# Minibinder mutants against a Janibacter CHRD domain-containing protein

The target is a CHRD domain-containing protein from Janibacter.

Target sequence: MRRATFVTAALAGAGVLAGASTAYATLAPRMHELAPDETGVLACHVAWDGAARAPVLDHREGSGCAGFTGASVDGQGRINVTHTYDPVVAIIVTPDEAAAGRGLTAGASGGSARTMLTVTDARVGRRLYLHTEGDADRVGSGSGWWLVITNDAR

Starting binder: MTPKEKILKNLKKAAKSDVSEKEIKKLGKAIMKNLKKMAKEAKEEGDEDKQDMLEHFYDKLEEMYKKGGSKEEYRKIFKSIKFALEN

Modelled complex:
Amino acid sequence: MRRATFVTAALAGAGVLAGASTAYATLAPRMHELAPDETGVLACHVAWDGAARAPVLDHREGSGCAGFTGASVDGQGRINVTHTYDPVVAIIVTPDEAAAGRGLTAGASGGSARTMLTVTDARVGRRLYLHTEGDADRVGSGSGWWLVITNDAR
Amino acid sequence: MTPKEKILKNLKKAAKSDVSEKEIKKLGKAIMKNLKKMAKEAKEEGDEDKQDMLEHFYDKLEEMYKKGGSKEEYRKIFKSIKFALEN
Repeated sequence: MRRATFVTAALAGAGVLAGASTAYATLAPRMHELAPDETGVLACHVAWDGAARAPVLDHREGSGCAGFTGASVDGQGRINVTHTYDPVVAIIVTPDEAAAGRGLTAGASGGSARTMLTVTDARVGRRLYLHTEGDADRVGSGSGWWLVITNDAR
Repeated sequence: MTPKEKILKNLKKAAKSDVSEKEIKKLGKAIMKNLKKMAKEAKEEGDEDKQDMLEHFYDKLEEMYKKGGSKEEYRKIFKSIKFALEN
């Protein structure tokens, strides 16, 4: 279902990283049906459930996560997020306030129907392998990432 | 047997309820040997992501060996290794 859905700076509460937060404010004030040459945009807050040691698509905070279908830890210790875009043209990932405060960054990659987030402990410059309990526990409940992906409108 | 198959066999042995801490430690060392072989193979294939993950597990087991980790601590790492090799 296509909708003019806009997730705004309401998610930029106190302490949000300035660079990432302002990018949200400038993205898409208006939504409409895509013309053949327009770029589609999907956005989702991917939260960490510390008790389950797993990522979840956070539908409760107004992100909606429309177009995203699941999140899990893969065999490479990454967060694997599935979605309807094929191909994905651009990926933006930014830590939320809790992740940023814990020194957690993420790099993103992806292709057809999925995007992978590689989480790094920036305090020590070390990649986290989220399928290990110690690294999963380092992330902690309340941490998450804002993920924005775009589509080739062709 | 491939190094991966040897690791999975050793993980099966380590999962038995009657395994001693001495035996768990010995199995951990055997698993480290085969992780190193797999990491070398991944390096030769140019698969840096796989190499890095295998070295991560090798390092976790080495750390466990040095500190004298418990059977329960070894089994947590073993569970993660099994998941990584099967997925």

Nothing here is measured experimentally; all structures and binding effects are computational predictions.

## 1. Ser80Asp

For the Ser80Asp mutant, the predicted strength of binding shrinks sharply. In the starting binder, Ser80 on helix 4 hydrogen-bonds to the backbone of target His131 and rests against target Thr132. The mutant cannot be placed reliably on the target, perhaps because aspartate brings a charge into a close fit and cannot donate a hydrogen bond as serine does. The starting binder remains the template, the design on which the next mutant is built.

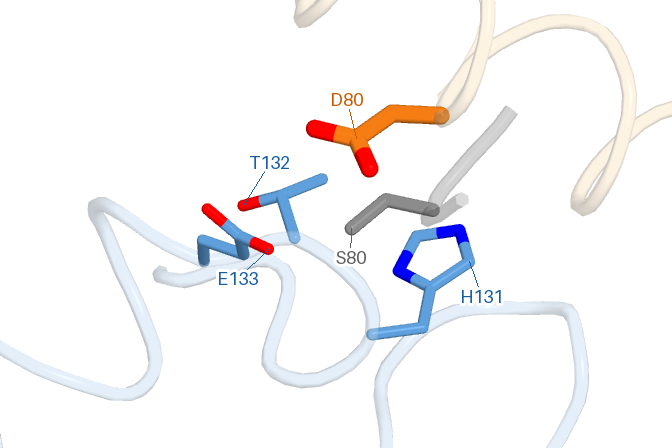
Ser80Asp beside target His131, Thr132 and Glu133, with the old side chain gray, the new one orange and target residues blue. These views use one predicted model apiece and draw its polar contacts as dashes; some don't hold up in repeat predictions, and the text doesn't count them.

## 2. Lys50Asn

Applied to the template, Lys50Asn is predicted to favor binding. Binder Lys50, on helix 3, has no lasting contact with the target, whereas asparagine forms a hydrogen bond to target Gln76. A short amide plausibly meets this loop glutamine more readily than a long, flexible lysine does. The edit enters the template.

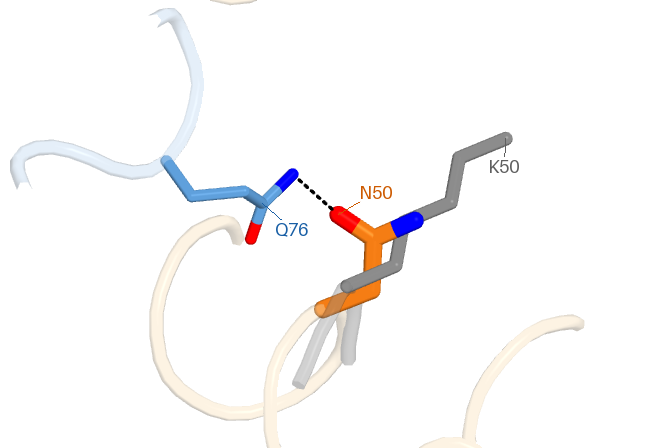
Lys50Asn with target Gln76.

## 3. Ser80Asp with Asn50 in place

For binding to the target, Ser80Asp is predicted to be very harmful on this template too. Binder Ser80 still engages the target's His131 backbone and Thr132 before the edit, and afterward no dependable complex emerges. The hydrogen bond added on helix 3 apparently cannot compensate, and serine stays.

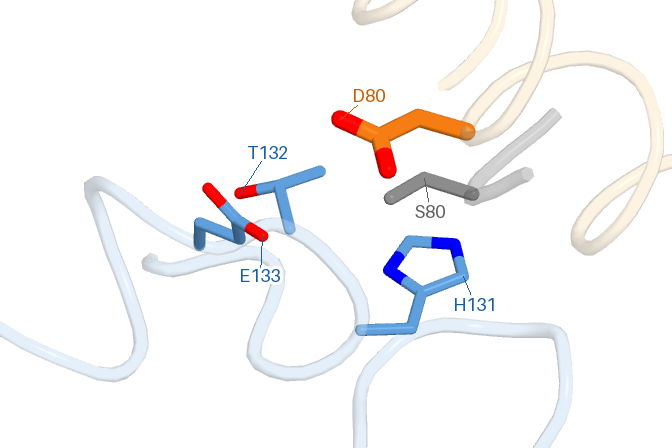
Ser80Asp near target His131, Thr132 and Glu133.

## 4. Ala84Arg/Asn87Tyr

As for Ala84Arg/Asn87Tyr, the binder ends up binding far worse in the prediction. Binder Ala84, on helix 4, only grazes target Gly75 and His131, and the binder's terminal Asn87 brushes the same glycine. With both enlarged, the binding arrangement is uncertain. Crowding against the target loop is possible, though neither edit can be blamed alone. Both are dropped.

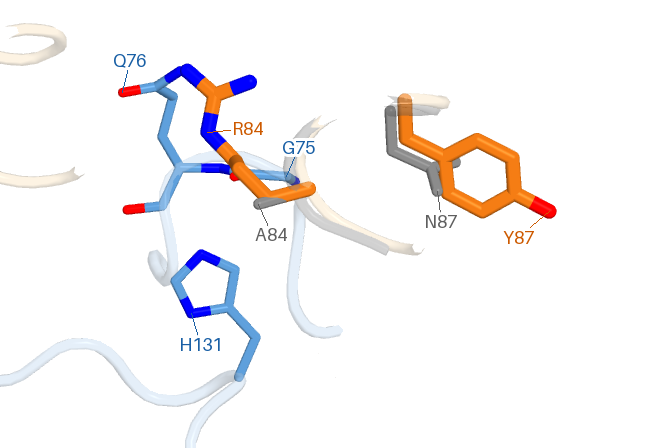
Ala84Arg/Asn87Tyr laid onto the template's pose, with target Gly75, Gln76 and His131.

## 5. Asp49His/Phe83Tyr

The Asp49His/Phe83Tyr mutant's predicted grip on the target is much looser than before. Binder Asp49, on helix 3, lies at the fringe of target Gln76, Arg127 and Tyr129, while binder Phe83, on helix 4, nestles against target Val73, Asp74, Gly75 and His131. The mutant has no trustworthy placement. Tyrosine's hydroxyl may be hard to accommodate where the phenyl ring fits, but the histidine could also contribute. The template is unchanged.

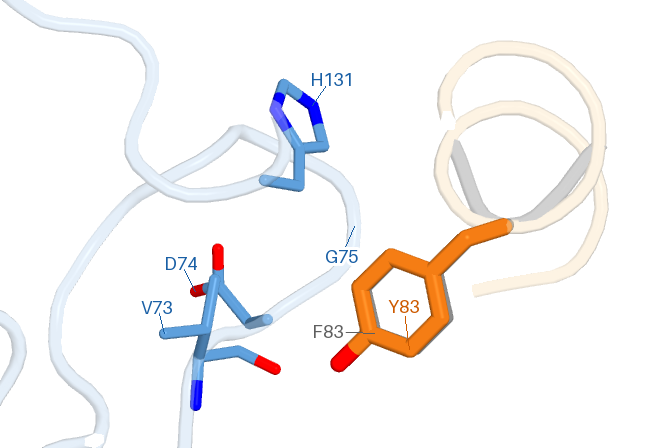
Phe83Tyr laid onto the template's pose, with target Val73, Asp74, Gly75 and His131.

## 6. Glu44Asp/Ala84Gln

As long as Glu44Asp/Ala84Gln is included, the binder is expected to underperform the template by a wide margin. Binder Glu44, on helix 2, makes no consistent target contact, and Ala84 sits just within reach of target Gly75 and His131. The mutant's contacts cannot be assigned with confidence. Both pairs that enlarge Ala84 fare badly, suggesting limited room there, although neither isolates that position. The pair is set aside.

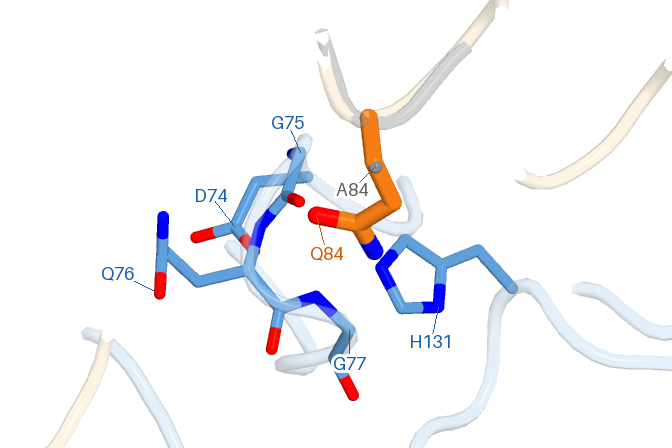
Ala84Gln laid onto the template's pose, with target Asp74 through Gly77 and His131.

## 7. Asp52Val/Ser80His

For the Asp52Val/Ser80His mutant, computed binding strength shrinks greatly. The edits replace binder Asp52, which skims target Tyr129 from helix 3, and the serine that bonds to the backbone of target His131. No convincing bound arrangement remains. Histidine, like aspartate, may be too large for the serine's place, though the valine's share is unresolved. Neither edit is kept.

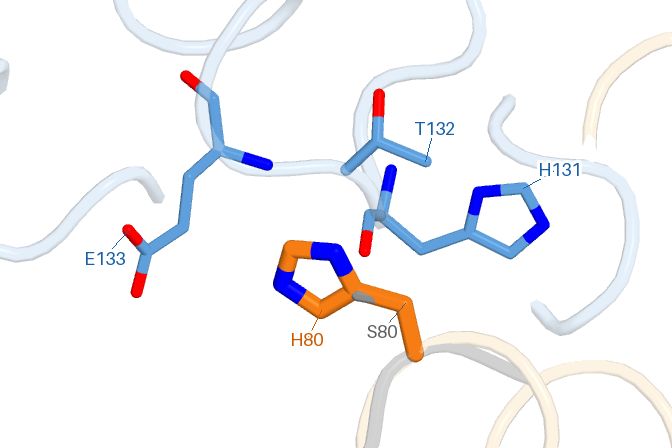
Ser80His laid onto the template's pose, with target His131, Thr132 and Glu133.

## 8. Met53His

Applied to the template, Met53His disfavors predicted binding. Binder Met53, on helix 3, lies against target Gln76, Tyr129 and His131. Histidine keeps these neighbors, adding hydrogen bonds to Gln76 and His131 and a backbone hydrogen bond with Tyr129. Binder Asp52 and His56 also gain hydrogen bonds, to target Tyr129 and Thr132 respectively, but binder Asn50 loses its bond to target Gln76.

The new polar contacts may not repay that loss and the cost of stripping water from histidine. Methionine stays.

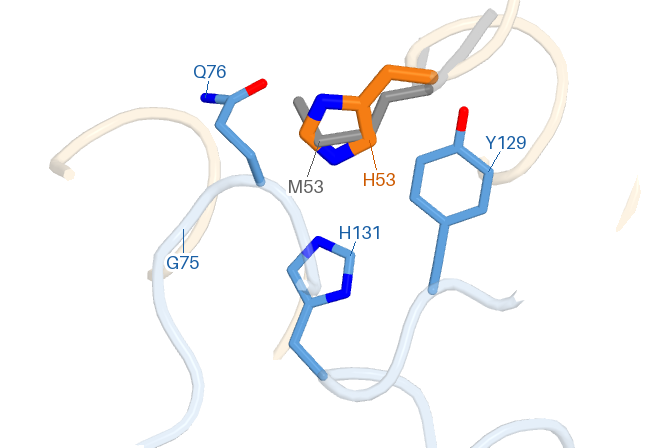
Met53His among target Gly75, Gln76, Tyr129 and His131.

## 9. Phe57Tyr

For binding to the target, Phe57Tyr is computed to be severely harmful. Binder Phe57, on helix 3, presses against target His131 and Thr132, while the tyrosine mutant cannot be positioned with any certainty. Only a hydroxyl is added, so this spot probably lacks either the space or a hydrogen-bond partner for it. The template keeps phenylalanine.

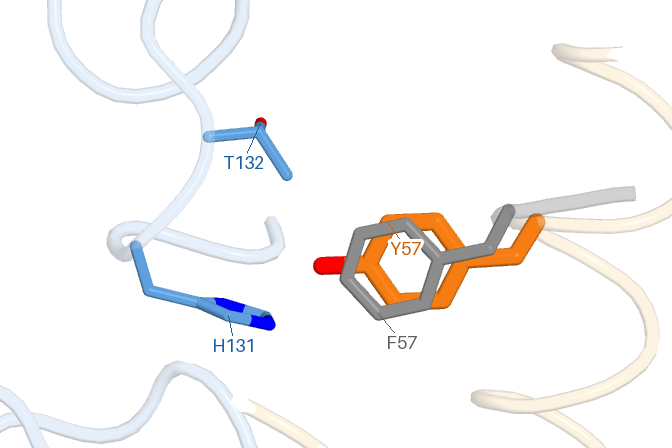
Phe57Tyr beside target His131 and Thr132.

## 10. Met53Val/Phe83Met

As for Met53Val/Phe83Met, the modelled binder ends up binding far worse. In the template, these binder residues both meet target His131 and between them cover target Val73 through Gln76 and Tyr129. The mutant yields no reliable complex. Valine lacks methionine's reach and methionine lacks phenylalanine's flat face, so hydrophobicity alone seems insufficient at one or both positions. The edits are discarded.

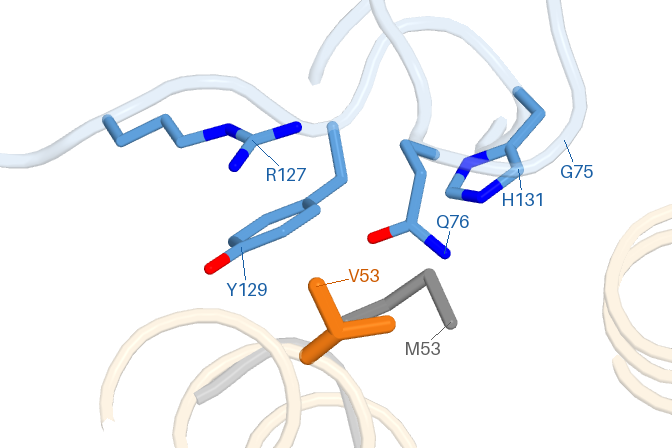
Met53Val laid onto the template's pose, with target Gly75, Gln76, Arg127, Tyr129 and His131.

## 11. Met53Ser

The Met53Ser mutant's computed grip on the target is looser than before. Serine still touches target Gln76 and hydrogen-bonds to target His131, but gives up methionine's packing against the target's Tyr129 and His131. Binder Asp49 gains a salt bridge to target Arg78, while binder Asn50 loses its bond to target Gln76, and binder Lys76 loses its packing and salt bridge with target Glu133. As with histidine, polar bonding seems a poor substitute for a long nonpolar side chain. The template stands.

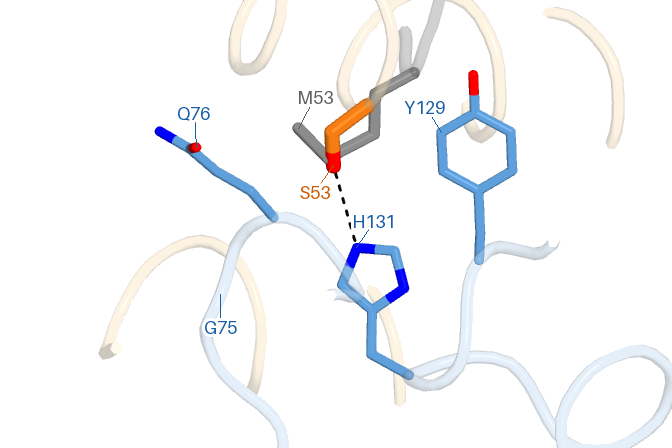
Met53Ser among target Gly75, Gln76, Tyr129 and His131.

## 12. Asp52Val/Phe57Thr

As long as Asp52Val/Phe57Thr is included, the binder is predicted to underperform the template. Binder Val52 grazes target Tyr129 much as aspartate does, but binder Thr57 does not sustain the ring's contacts with target His131 and Thr132. Binder Met53 loses its packing with target Gln76 and His131, and binder Ser80 rests against that histidine without bonding to its backbone. These changes point to the missing ring, although the edits are not separated. Neither is carried forward.

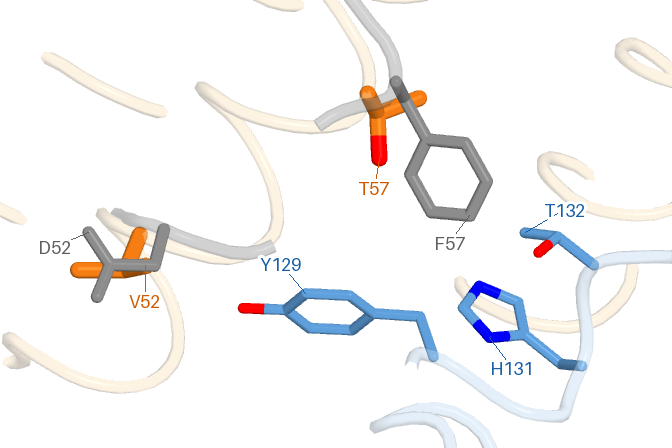
Asp52Val/Phe57Thr with target Tyr129, His131 and Thr132.

## 13. Met53Thr/His56Gln

For the Met53Thr/His56Gln mutant, expected binding strength shrinks drastically. Binder His56, a helical turn from Met53, leans on target Tyr129 and Thr132, so both edited residues normally touch that tyrosine. The mutant's position on the target is unresolved. Shortening one side chain and removing the other's ring may strip away this shared packing, in unknown proportions. The template retains both original residues.

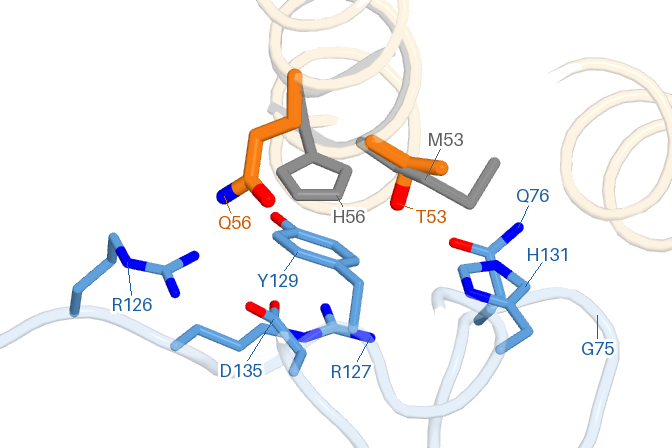
Met53Thr/His56Gln laid onto the template's pose, with target residues including Gln76, Arg127, Tyr129 and His131.

## 14. Asp52Ser/Met64Ile

Applied to the template, Asp52Ser/Met64Ile favors binding in the prediction. Binder position 52 goes from a glancing contact with target Tyr129 to a backbone hydrogen bond with it, perhaps because a smaller, neutral residue lets helix 3 settle closer. Position 64, on the same helix, has no persistent target contact as methionine or isoleucine, though an effect through the binder's fold is possible. Credit belongs to the pair, and both edits enter the template.

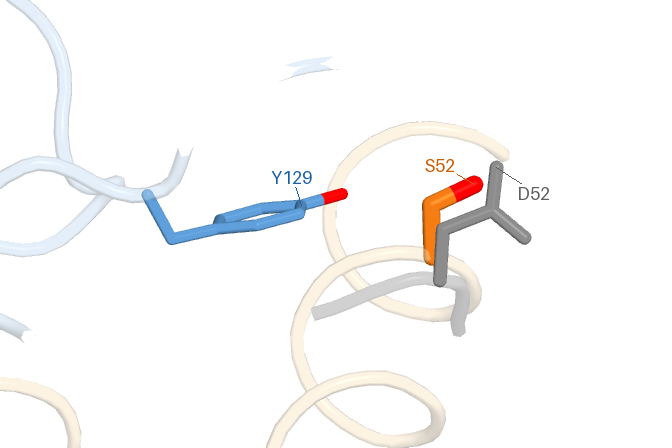
Asp52Ser beside target Tyr129.

## 15. Lys60Met

For binding to the target, Lys60Met is predicted to be beneficial. Binder Lys60, on helix 3, finds no regular partner on the target, whereas methionine settles against target Thr132. Binder Phe83 also picks up contact with target Val73, as seen in an earlier template. An uncharged, flexible side chain plausibly suits the threonine's methyl group and extends the nonpolar patch beside binder Phe57. The edit is kept.

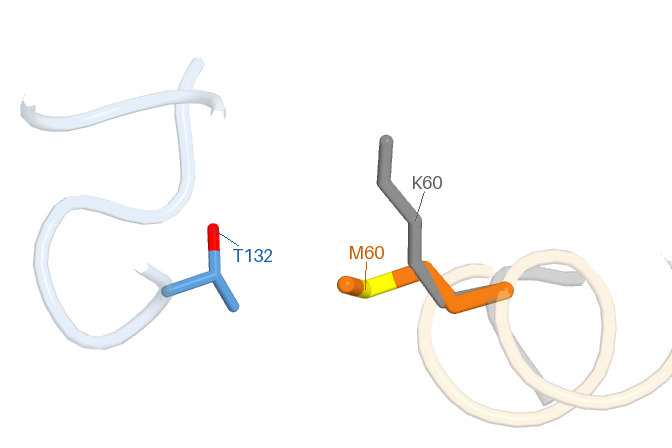
Lys60Met beside target Thr132.

## The resulting design and the target's preferences

The best design of the series carries Lys50Asn/Asp52Ser/Lys60Met/Met64Ile. It is predicted to bind far better than the starting binder, and its interface is modelled with confidence.

Final binder: MTPKEKILKNLKKAAKSDVSEKEIKKLGKAIMKNLKKMAKEAKEEGDEDNQSMLEHFYDMLEEIYKKGGSKEEYRKIFKSIKFALEN

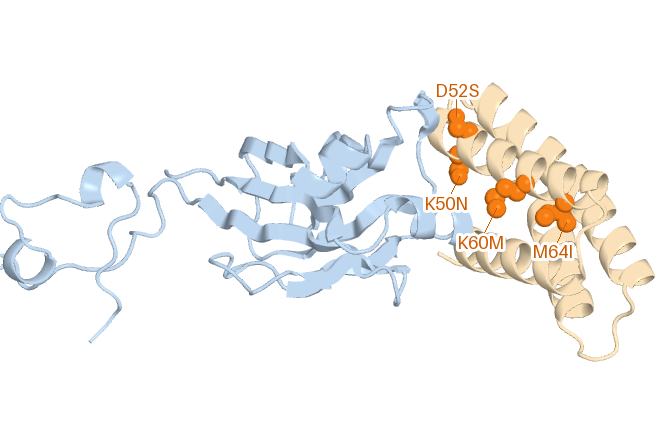
The whole final complex, with the target pale blue, the binder pale orange and side chains that differ from the start as orange spheres.

The predictions favor a binder whose helices 3 and 4 fit closely against the target loops bearing Gly75, Gln76, Tyr129, His131 and Thr132. The binder's nonpolar contacts are best supplied by methionine at 53 and 60 and phenylalanine at 57 and 83. Its favored polar partners are short and neutral: Ser80 for the backbone of target His131, and Asn50 for target Gln76. Binder Ser52 and Ile64 are supported only as a pair. Binder His56 lies against target Tyr129 and binder Lys76 forms a salt bridge with target Glu133, though neither is edited alone.

The predictions argue against aspartate at binder position 80, tyrosine at 57, and histidine or serine at 53, even where new hydrogen bonds appear. On the weaker evidence of paired edits, they also discourage bulk at 80 and 84, short branched side chains at 53 and 57, and replacing Phe83.